# A minibinder for a branched-chain amino acid ABC transporter ATPase

The starting design was an 80-residue minibinder that laid its first helix, with neighbouring strands and loops, against a branched-chain amino acid ABC transporter ATPase from Enterobacteriaceae.

Target sequence, possibly a single domain: MTIPLLEINSLSFSYKVNLPPVFNNLSLKIEQGELIGLLGENGAGKTTLFNLIRGGVSNYEGTLKRNFSGGELVSLPQVINLSGTLRNEEVLDLICCFNKLTKKQAWTELNHKWNDNFFIRYDKIRRKRTYTVSYGEKRWLIISLMLTLCKNARLFLLDEPTVGIDIQYRMMLWN

Starting binder: MPKFYIRDIMEDPQDVIDVVEFIEFLAENFDLKVRISPEKDDDDEFYFLVTLYNDDDEIRIYLLVDPDTIENVFEYLEEQ

Here is the predicted structure of the unmutated complex.
């Protein structure tokens, strides 16, 4: 039996005492090795949930148990601010630097996970500055690299499904 | 100790700020603190040294900067 990465039991939270609660008796469990995608309308509490999981909100009722550390959580918001000045190859190089990987090591990991599919798409944009490619391509690049190269990550939180990335994840319908 | 250089010299202060903010976004996902300092090398090249660190690790990123923009960027970053 494995210990869950995240366990929330009967959690209730509101921003102010007299406002409707954002969460009312929320219970959920995330197991090790799960990739979680949140699906729901804006204002359904997705951002608040991300903040709870990251430890940014603490005035709640119920329990929240985190069996991971800050360096083991990767959260990727719907909008990722990229510098328009960087070339896409520099984005890859930065992510390699943070993960203590050589480019050769990163290419091995990317090829193992995606075969040629990553390189075919990446090669079209690698020398372009990020401002010249669509937001969808920027997001695809960041998510693909982080999912593949962040060796210490045990939990990935993705806000909104990502078009063009063939991954399996558990969708949570959020109301 | 890993070192990384952003190749293109940045002339617009906003470009430097945007790069720093992206580096800070990445650092949050690796539980690293960020320290930024202006530096000048032996060849009179100006750069910002972005030091990413925790108890176990340190990463240094060098952002080459046009000399005319360095004070404006430095003042902005200190006010944050």
């Amino acid at each position: 039996m494995t210990i869950p990465l995240l366990e929330i039991n009967s959690l209730s939270f509101s921003y102010k005492v007299n406002l409707p609660p954002v969460f009312n008796n929320l219970s959920l469990k995330i197991e090790q090795g799960e990739l979680i995608g949140l699906l729901g309308e804006n204002g359904a509490g997705k951002t608040t949930l991300f903040n709870l999981i990251r430890g940014g909100v603490s005035n709640y009722e119920g329990t929240l148990k985190r069996n991971f550390s800050g360096g083991e959580l990767v959260s990727l918001p719907q909008v990722i601010n990229l510098s328009g000045t960087l070339r896409n190859e520099e984005v890859l190089d930065l992510i390699c630097c943070f993960n203590k990987l050589t480019k050769k090591q990163a290419w091995t990991e990317l090829n193992h996970k995606w075969n040629d599919n990553f390189f075919i798409r990446y090669d079209k944009i690698r020398r372009k500055r990020t401002y010249t490619v669509s937001y969808g391509e920027k997001r695809w690049l960041i998510i693909s690299l982080m999912l593949t190269l962040c060796k210490n990550a045990r939990l990935f939180l993705l806000d909104e499904p990502t078009v063009g990335i063939d991954i399996q994840y558990r969708m949570m319908l959020w109301n | 100790m890993p070192k990384f250089y952003i190749r293109d010299i940045m002339e617009d202060p906003q470009d430097v700020i945007d790069v720093v903010e992206f580096i800070e976004f990445l650092a949050e996902n690796f539980d690293l603190k960020v320290r930024i300092s202006p530096e000048k090398d032996d060849d009179d090249e100006f750069y910002f040294l972005v030091t990413l660190y925790n108890d176990d690790d340190e990463i240094r990123i060098y952002l080459l900067v046009d000399p005319d923009t360095i004070e404006n960027v430095f003042e902005y970053l200190e006010e944050q």

All structures and binding outcomes here came from computational prediction, and none was measured.

On that helix, binder Phe22, Leu26 and Phe30 met a largely hydrophobic target surface that included Leu86, Leu94, Ile95 and Phe98. In a loop, binder Arg7 formed a salt bridge with target Glu89, while binder Asp8 paired with target Arg87 and Arg129. Each round made one substitution in the incumbent, the best design so far.

## Along the first helix

Round 1 tried p.Val19Ala, shortening a side chain that rested against target Leu86. Predicted affinity hardly moved, and the starting design stayed. Alanine lost Leu86 and only grazed target Ser83. Contacts elsewhere were both gained and lost, which may have evened out the effect.

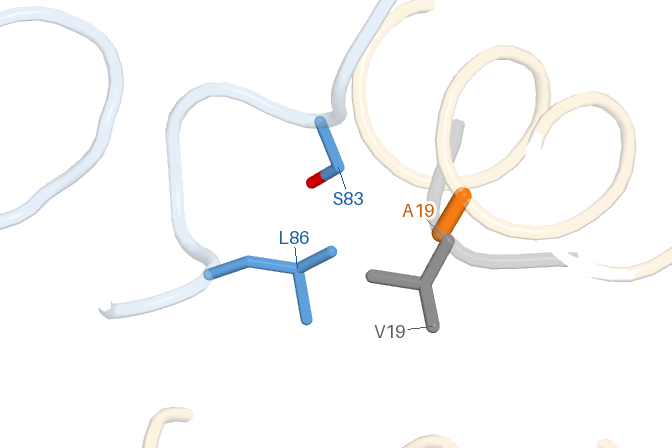
The p.Val19Ala substitution near target Ser83 and Leu86, with the old side chain gray, the new one orange and target residues blue. These views use one predicted model apiece and draw its polar contacts as dashes; a bond that most other predictions lack is treated as absent in the text.

In round 2, p.Glu28Ala removed a carboxylate that had no consistent partner on the target. The predicted effect was neutral, so glutamate remained. Alanine found no partner either, suggesting that this position contributed little in that design.

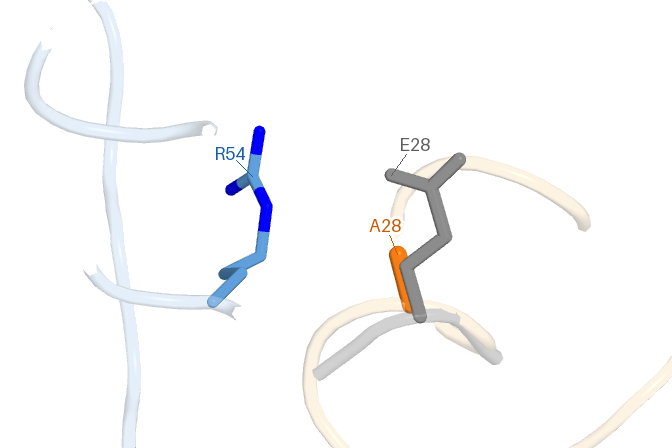
The p.Glu28Ala substitution with target Arg54.

Round 3 introduced p.Ala27Val where alanine just brushed target Phe98. Predicted affinity fell sharply, and the substitution was dropped. The binder could not be placed reliably, so there were no new contacts to read. Valine is bulkier and less comfortable in helices, and either property could have mattered.

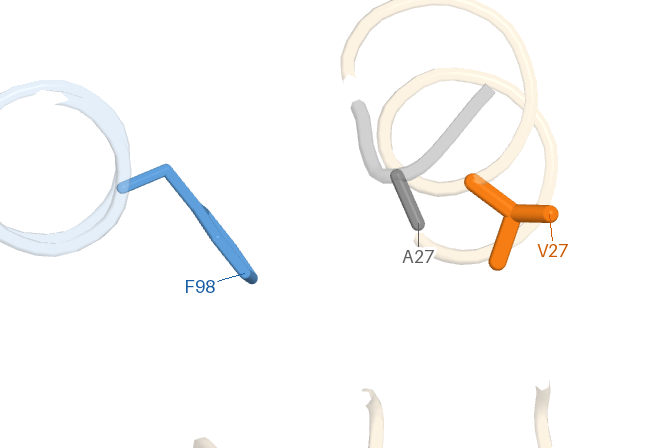
The p.Ala27Val substitution beside target Phe98.

Round 4 tested p.Leu26Val at a leucine nestled against target Ile95 and Phe98. The modelled interaction got much weaker, and leucine stayed. No dependable binding arrangement emerged. Valine is shorter and branches at the beta carbon, next to the backbone, so it may have failed to fill the same space.

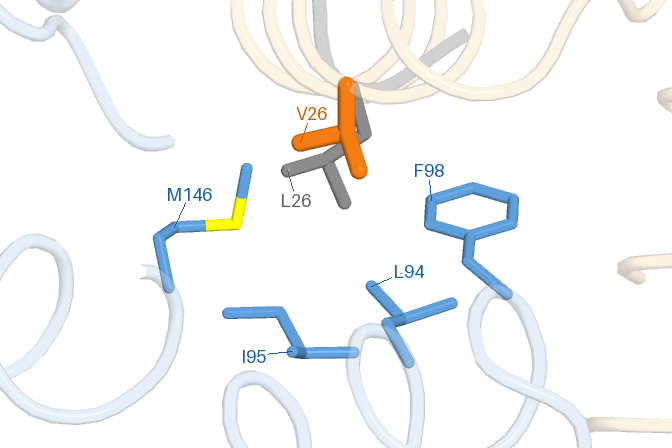
The p.Leu26Val substitution among target Leu94, Ile95, Phe98 and Met146.

## The strands and the helix beside them

Round 5 brought p.Phe4Tyr to the first strand, where phenylalanine lay against target Asp93, Leu94 and Cys97. This was predicted to boost binding, and the variant became the incumbent. Tyrosine kept the Asp93 and Leu94 contacts, lost Cys97 and hydrogen-bonded to Asp93; binder Phe25 also reached target Leu76. The hydroxyl probably suited a spot where an acidic group bordered hydrophobic surface.

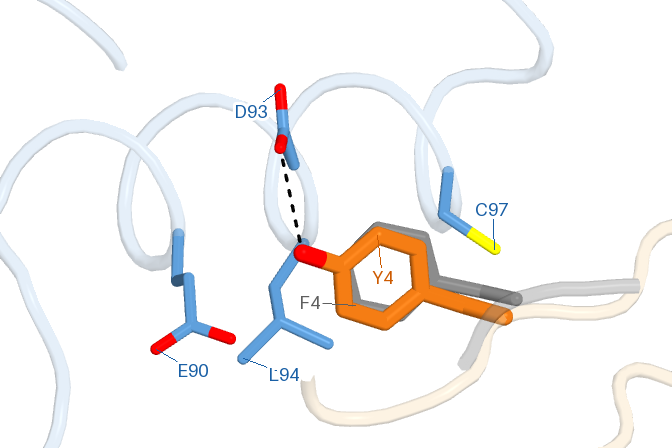
The p.Phe4Tyr substitution with target Glu90, Asp93, Leu94 and Cys97.

In round 6, p.Asp15Glu lengthened an acidic helix residue that touched target Thr85. Predicted affinity was about level, leaving the incumbent in place. Glutamate touched the same threonine, so the extra reach apparently offered nothing new.

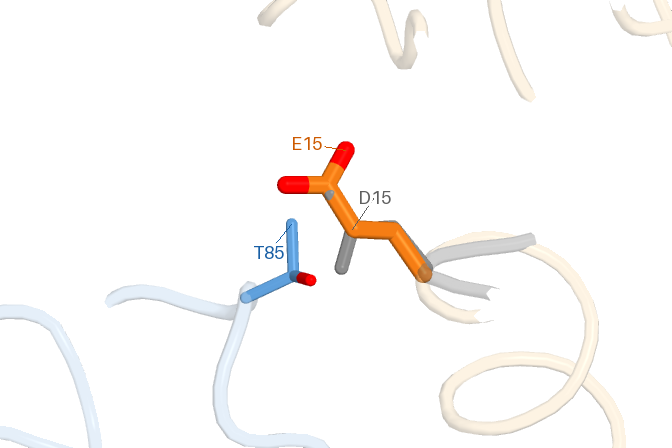
The p.Asp15Glu substitution beside target Thr85.

Round 7 made p.Leu52His in the third strand, at a contact with target Phe98. The predicted effect was strongly negative, and the variant was set aside. Histidine still met Phe98, but binder Arg7 lost its backbone hydrogen bond to target Glu90. A polar ring was probably costly here, since burying it strips away water without necessarily supplying replacement hydrogen bonds.

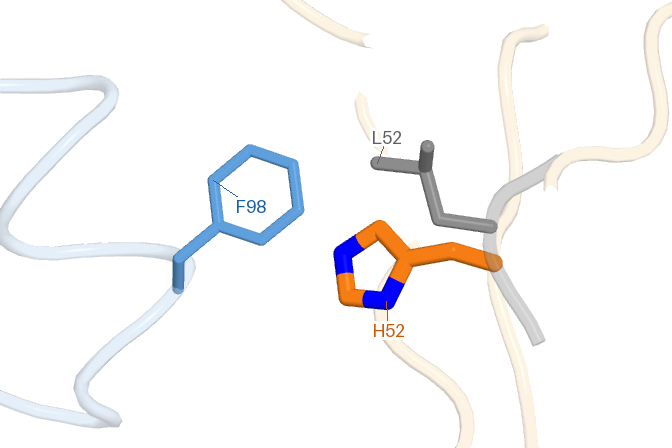
The p.Leu52His substitution beside target Phe98.

With p.Phe22Tyr, round 8 added a hydroxyl to a ring surrounded by target Leu82, Leu86, Val91, Leu94 and Ile142. The modelled interaction got weaker, so phenylalanine was retained. Tyrosine picked up target Ser83 and lost Leu94, with no hydrogen bond to the target. Unlike at binder position 4, the hydroxyl seemingly had no partner to repay its burial.

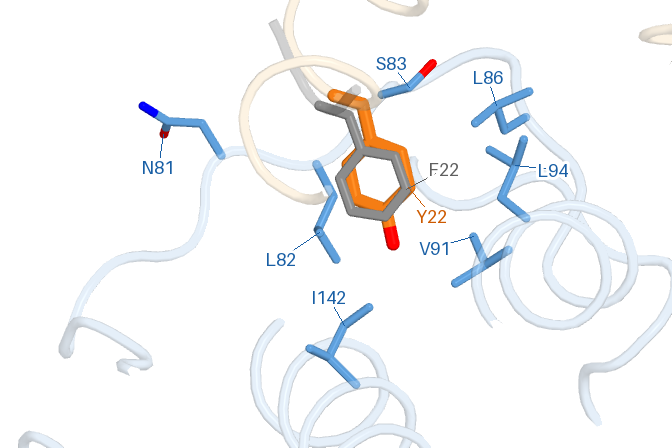
The p.Phe22Tyr substitution amid target Leu82, Ser83, Leu86, Val91, Leu94 and Ile142.

## Around target Phe98 and the binder's adjoining loop

Round 9 applied p.Asp31Ser to a loop residue that leaned on target Gly70. Predicted affinity fell, and aspartate stayed. Serine hydrogen-bonded to the Gly70 backbone, but the bonds from binder Tyr4 to target Asp93 and binder Arg7 to target Glu90 disappeared. The local gain may have come with a less favourable seating of the whole binder.

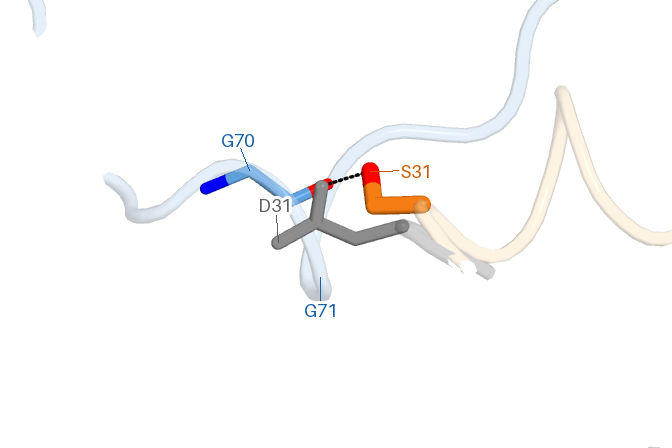
The p.Asp31Ser substitution near target Gly70 and Gly71.

Round 10 examined p.Leu26Ile, at a leucine that by then touched target Ile95, Phe98 and Met146. It was predicted to diminish binding greatly and was not kept. Isoleucine held on to Phe98 alone. Because the two residues are similarly hydrophobic isomers, the position of the branch was the likely cause.

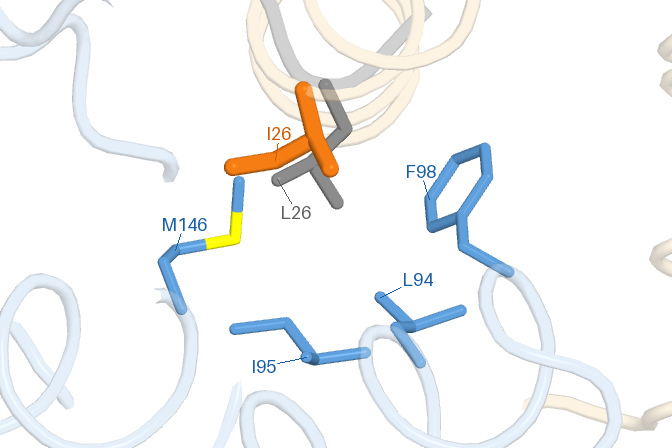
The p.Leu26Ile substitution among target Leu94, Ile95, Phe98 and Met146.

In round 11, p.Leu32Arg replaced a loop leucine lying against target Phe98. The modelled interaction became far weaker, and the incumbent stood. Arginine gave up Phe98 and sat near target Lys100, while binder Tyr4 and Arg7 lost hydrogen bonds. Lost hydrophobic contact and repulsion between positive charges plausibly acted together.

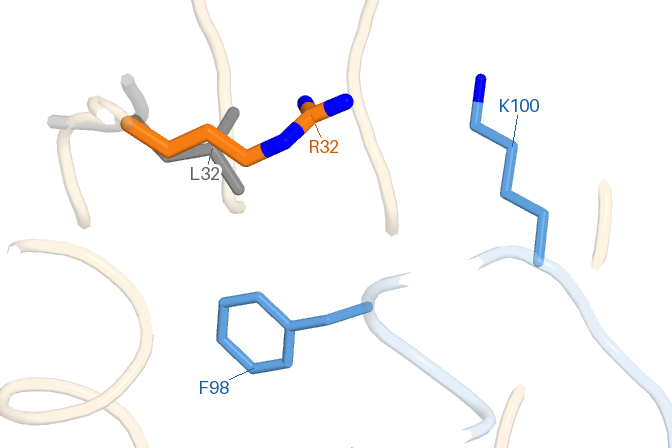
The p.Leu32Arg substitution with target Phe98 and Lys100.

Round 12 tried p.Phe30Arg on the helix, where the ring contacted target Phe98, Asn99, Met146 and Cys150. Predicted affinity fell steeply, and the variant was discarded. Arginine hydrogen-bonded to Asn99 and the Phe98 backbone but lost the ring's packing, and binder Asp8 lost its salt bridge to target Arg129. The new bonds apparently could not cover those losses.

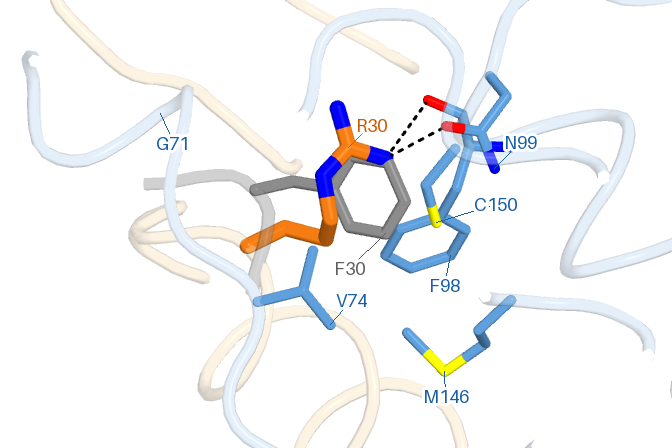
The p.Phe30Arg substitution with target Gly71, Val74, Phe98, Asn99, Met146 and Cys150.

Round 13 repeated p.Leu26Val, this time with binder Tyr4 present and the leucine touching target Ile95, Phe98 and Met146. Again the predicted effect was severely negative, and leucine was kept. The complex had no reliable geometry, suggesting that the tyrosine could not compensate for a poor fit here.

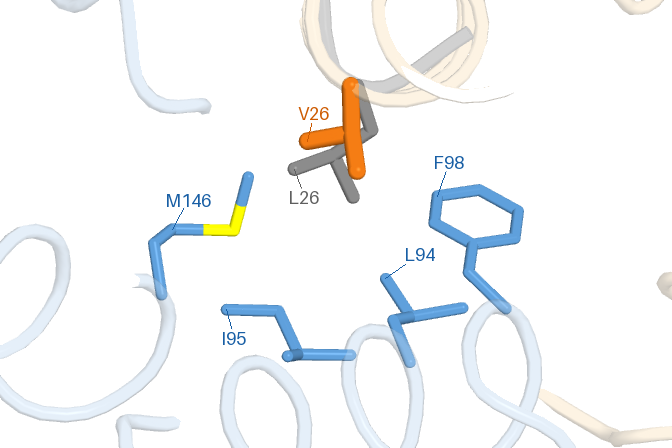
The p.Leu26Val substitution with target Leu94, Ile95, Phe98 and Met146.

Round 14 placed p.Ile23His at a helix position in only glancing contact with target Phe98. The modelled interaction weakened drastically, so isoleucine remained. No trustworthy placement was found, leaving no contacts to explain the result. Isoleucine may have supported the binder's own hydrophobic packing.

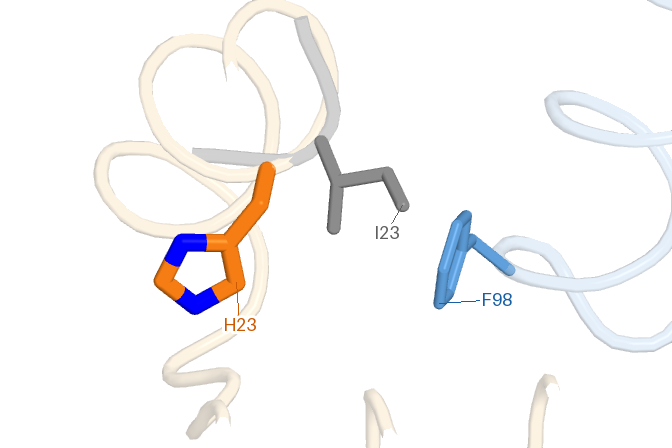
The p.Ile23His substitution beside target Phe98.

## Across the helix face and the first strand

In round 15, p.Asp15Ser removed the charge from the residue touching target Thr85. Predicted binding was essentially unchanged, and serine was not adopted. It kept the contact and hydrogen-bonded to Thr85. With aspartate, glutamate and serine all faring alike, neither charge nor length seemed important here.

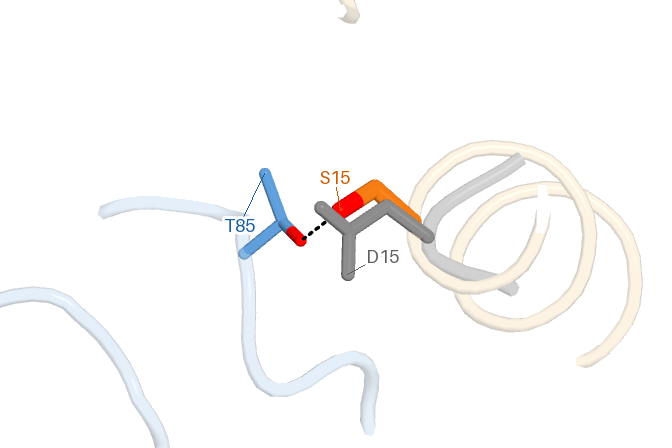
The p.Asp15Ser substitution beside target Thr85.

Round 16 tested p.Phe30His, exchanging the ring that met target Phe98, Asn99, Met146 and Cys150. Predicted affinity rose, and this design became the incumbent. Histidine let go of Met146 and Cys150 but stayed against Phe98 and Asn99, hydrogen-bonding to the latter. Elsewhere, binder Tyr4 gained a hydrogen bond to target Glu90, and binder Phe25 and Leu26 reached target Met146 and Leu94, respectively. Arginine had also bonded to Asn99, so histidine's advantage probably lay in combining that bond with a compact ring that still packed.

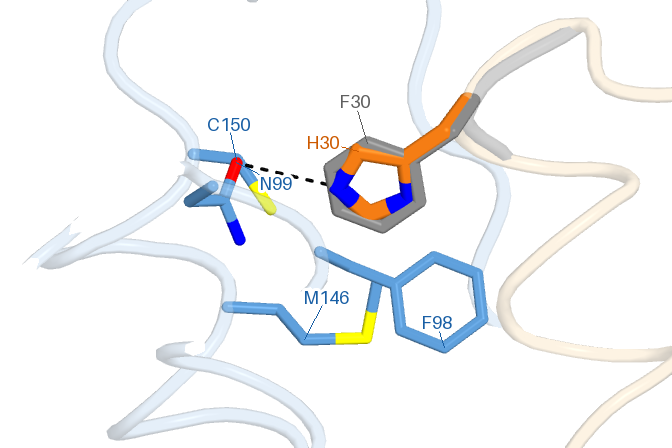
The p.Phe30His substitution with target Phe98, Asn99, Met146 and Cys150.

Round 17 introduced p.Leu26Lys where leucine contacted target Leu94, Ile95, Phe98 and Met146. The substitution was predicted to diminish binding heavily and was rejected. The binder had no credible position on the target, plausibly because a charged amine is expensive to bury among nonpolar side chains.

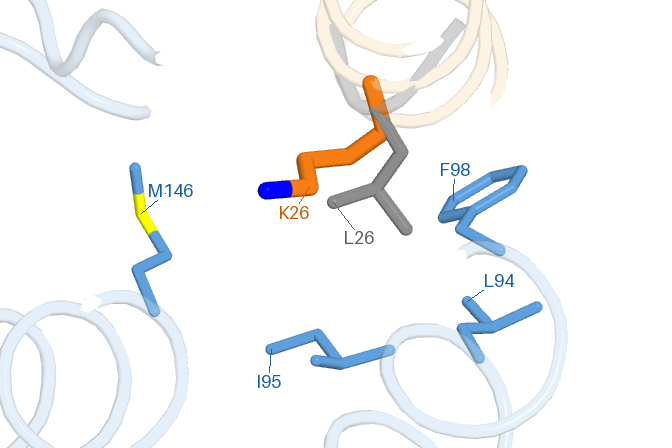
The p.Leu26Lys substitution among target Leu94, Ile95, Phe98 and Met146.

In round 18, p.Tyr5Arg altered a first-strand residue that only skimmed target Glu90. The predicted effect was negligible, and tyrosine stayed. Arginine likewise skimmed Glu90 without forming a salt bridge, so the opposite charges were presumably too poorly placed to help.

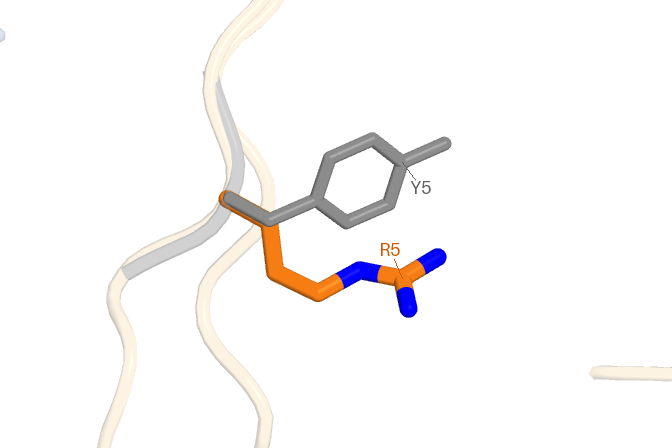
The p.Tyr5Arg substitution, with no target residue near enough to be drawn.

## The whole interface

The best design carried p.Phe4Tyr/p.Phe30His. Its modelled interaction was far stronger than that of the starting design, and its interface was predicted with confidence.

Final binder: MPKYYIRDIMEDPQDVIDVVEFIEFLAENHDLKVRISPEKDDDDEFYFLVTLYNDDDEIRIYLLVDPDTIENVFEYLEEQ

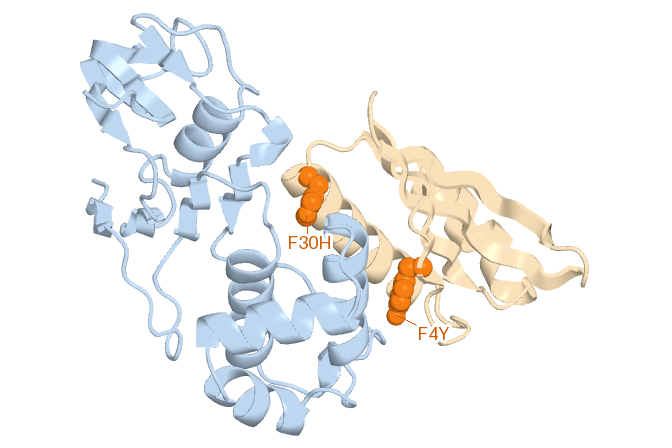
The final complex, with the target pale blue, the binder pale orange and the side chains from p.Phe4Tyr/p.Phe30His as orange spheres.

The predictions favoured a closely fitted hydrophobic centre: binder Phe22 in the pocket around target Leu86 and Val91, binder Leu26 against target Leu94, Ile95, Phe98 and Met146, and binder Leu32 and Leu52 on that same Phe98. They also favoured keeping binder Ile23 and the small Ala27, despite their slight contact with the target.

Where hydrophobic surface met polar groups, the predictions preferred rings that could both pack and hydrogen-bond: binder Tyr4 by target Glu90 and Asp93, and binder His30 by target Asn99. Binder positions 5, 15, 19 and 28 tolerated the substitutions tried, although Glu28 paired with target Arg54 in the final model. Binder Arg7, Asp8 and Asp57 also supplied salt bridges, but were never varied.

For predicted binding, the things to avoid were beta-branched residues at binder positions 26 and 27, polar or charged groups in the hydrophobic centre, and hydrogen bonds gained by giving up a residue's packing altogether or by breaking bonds elsewhere.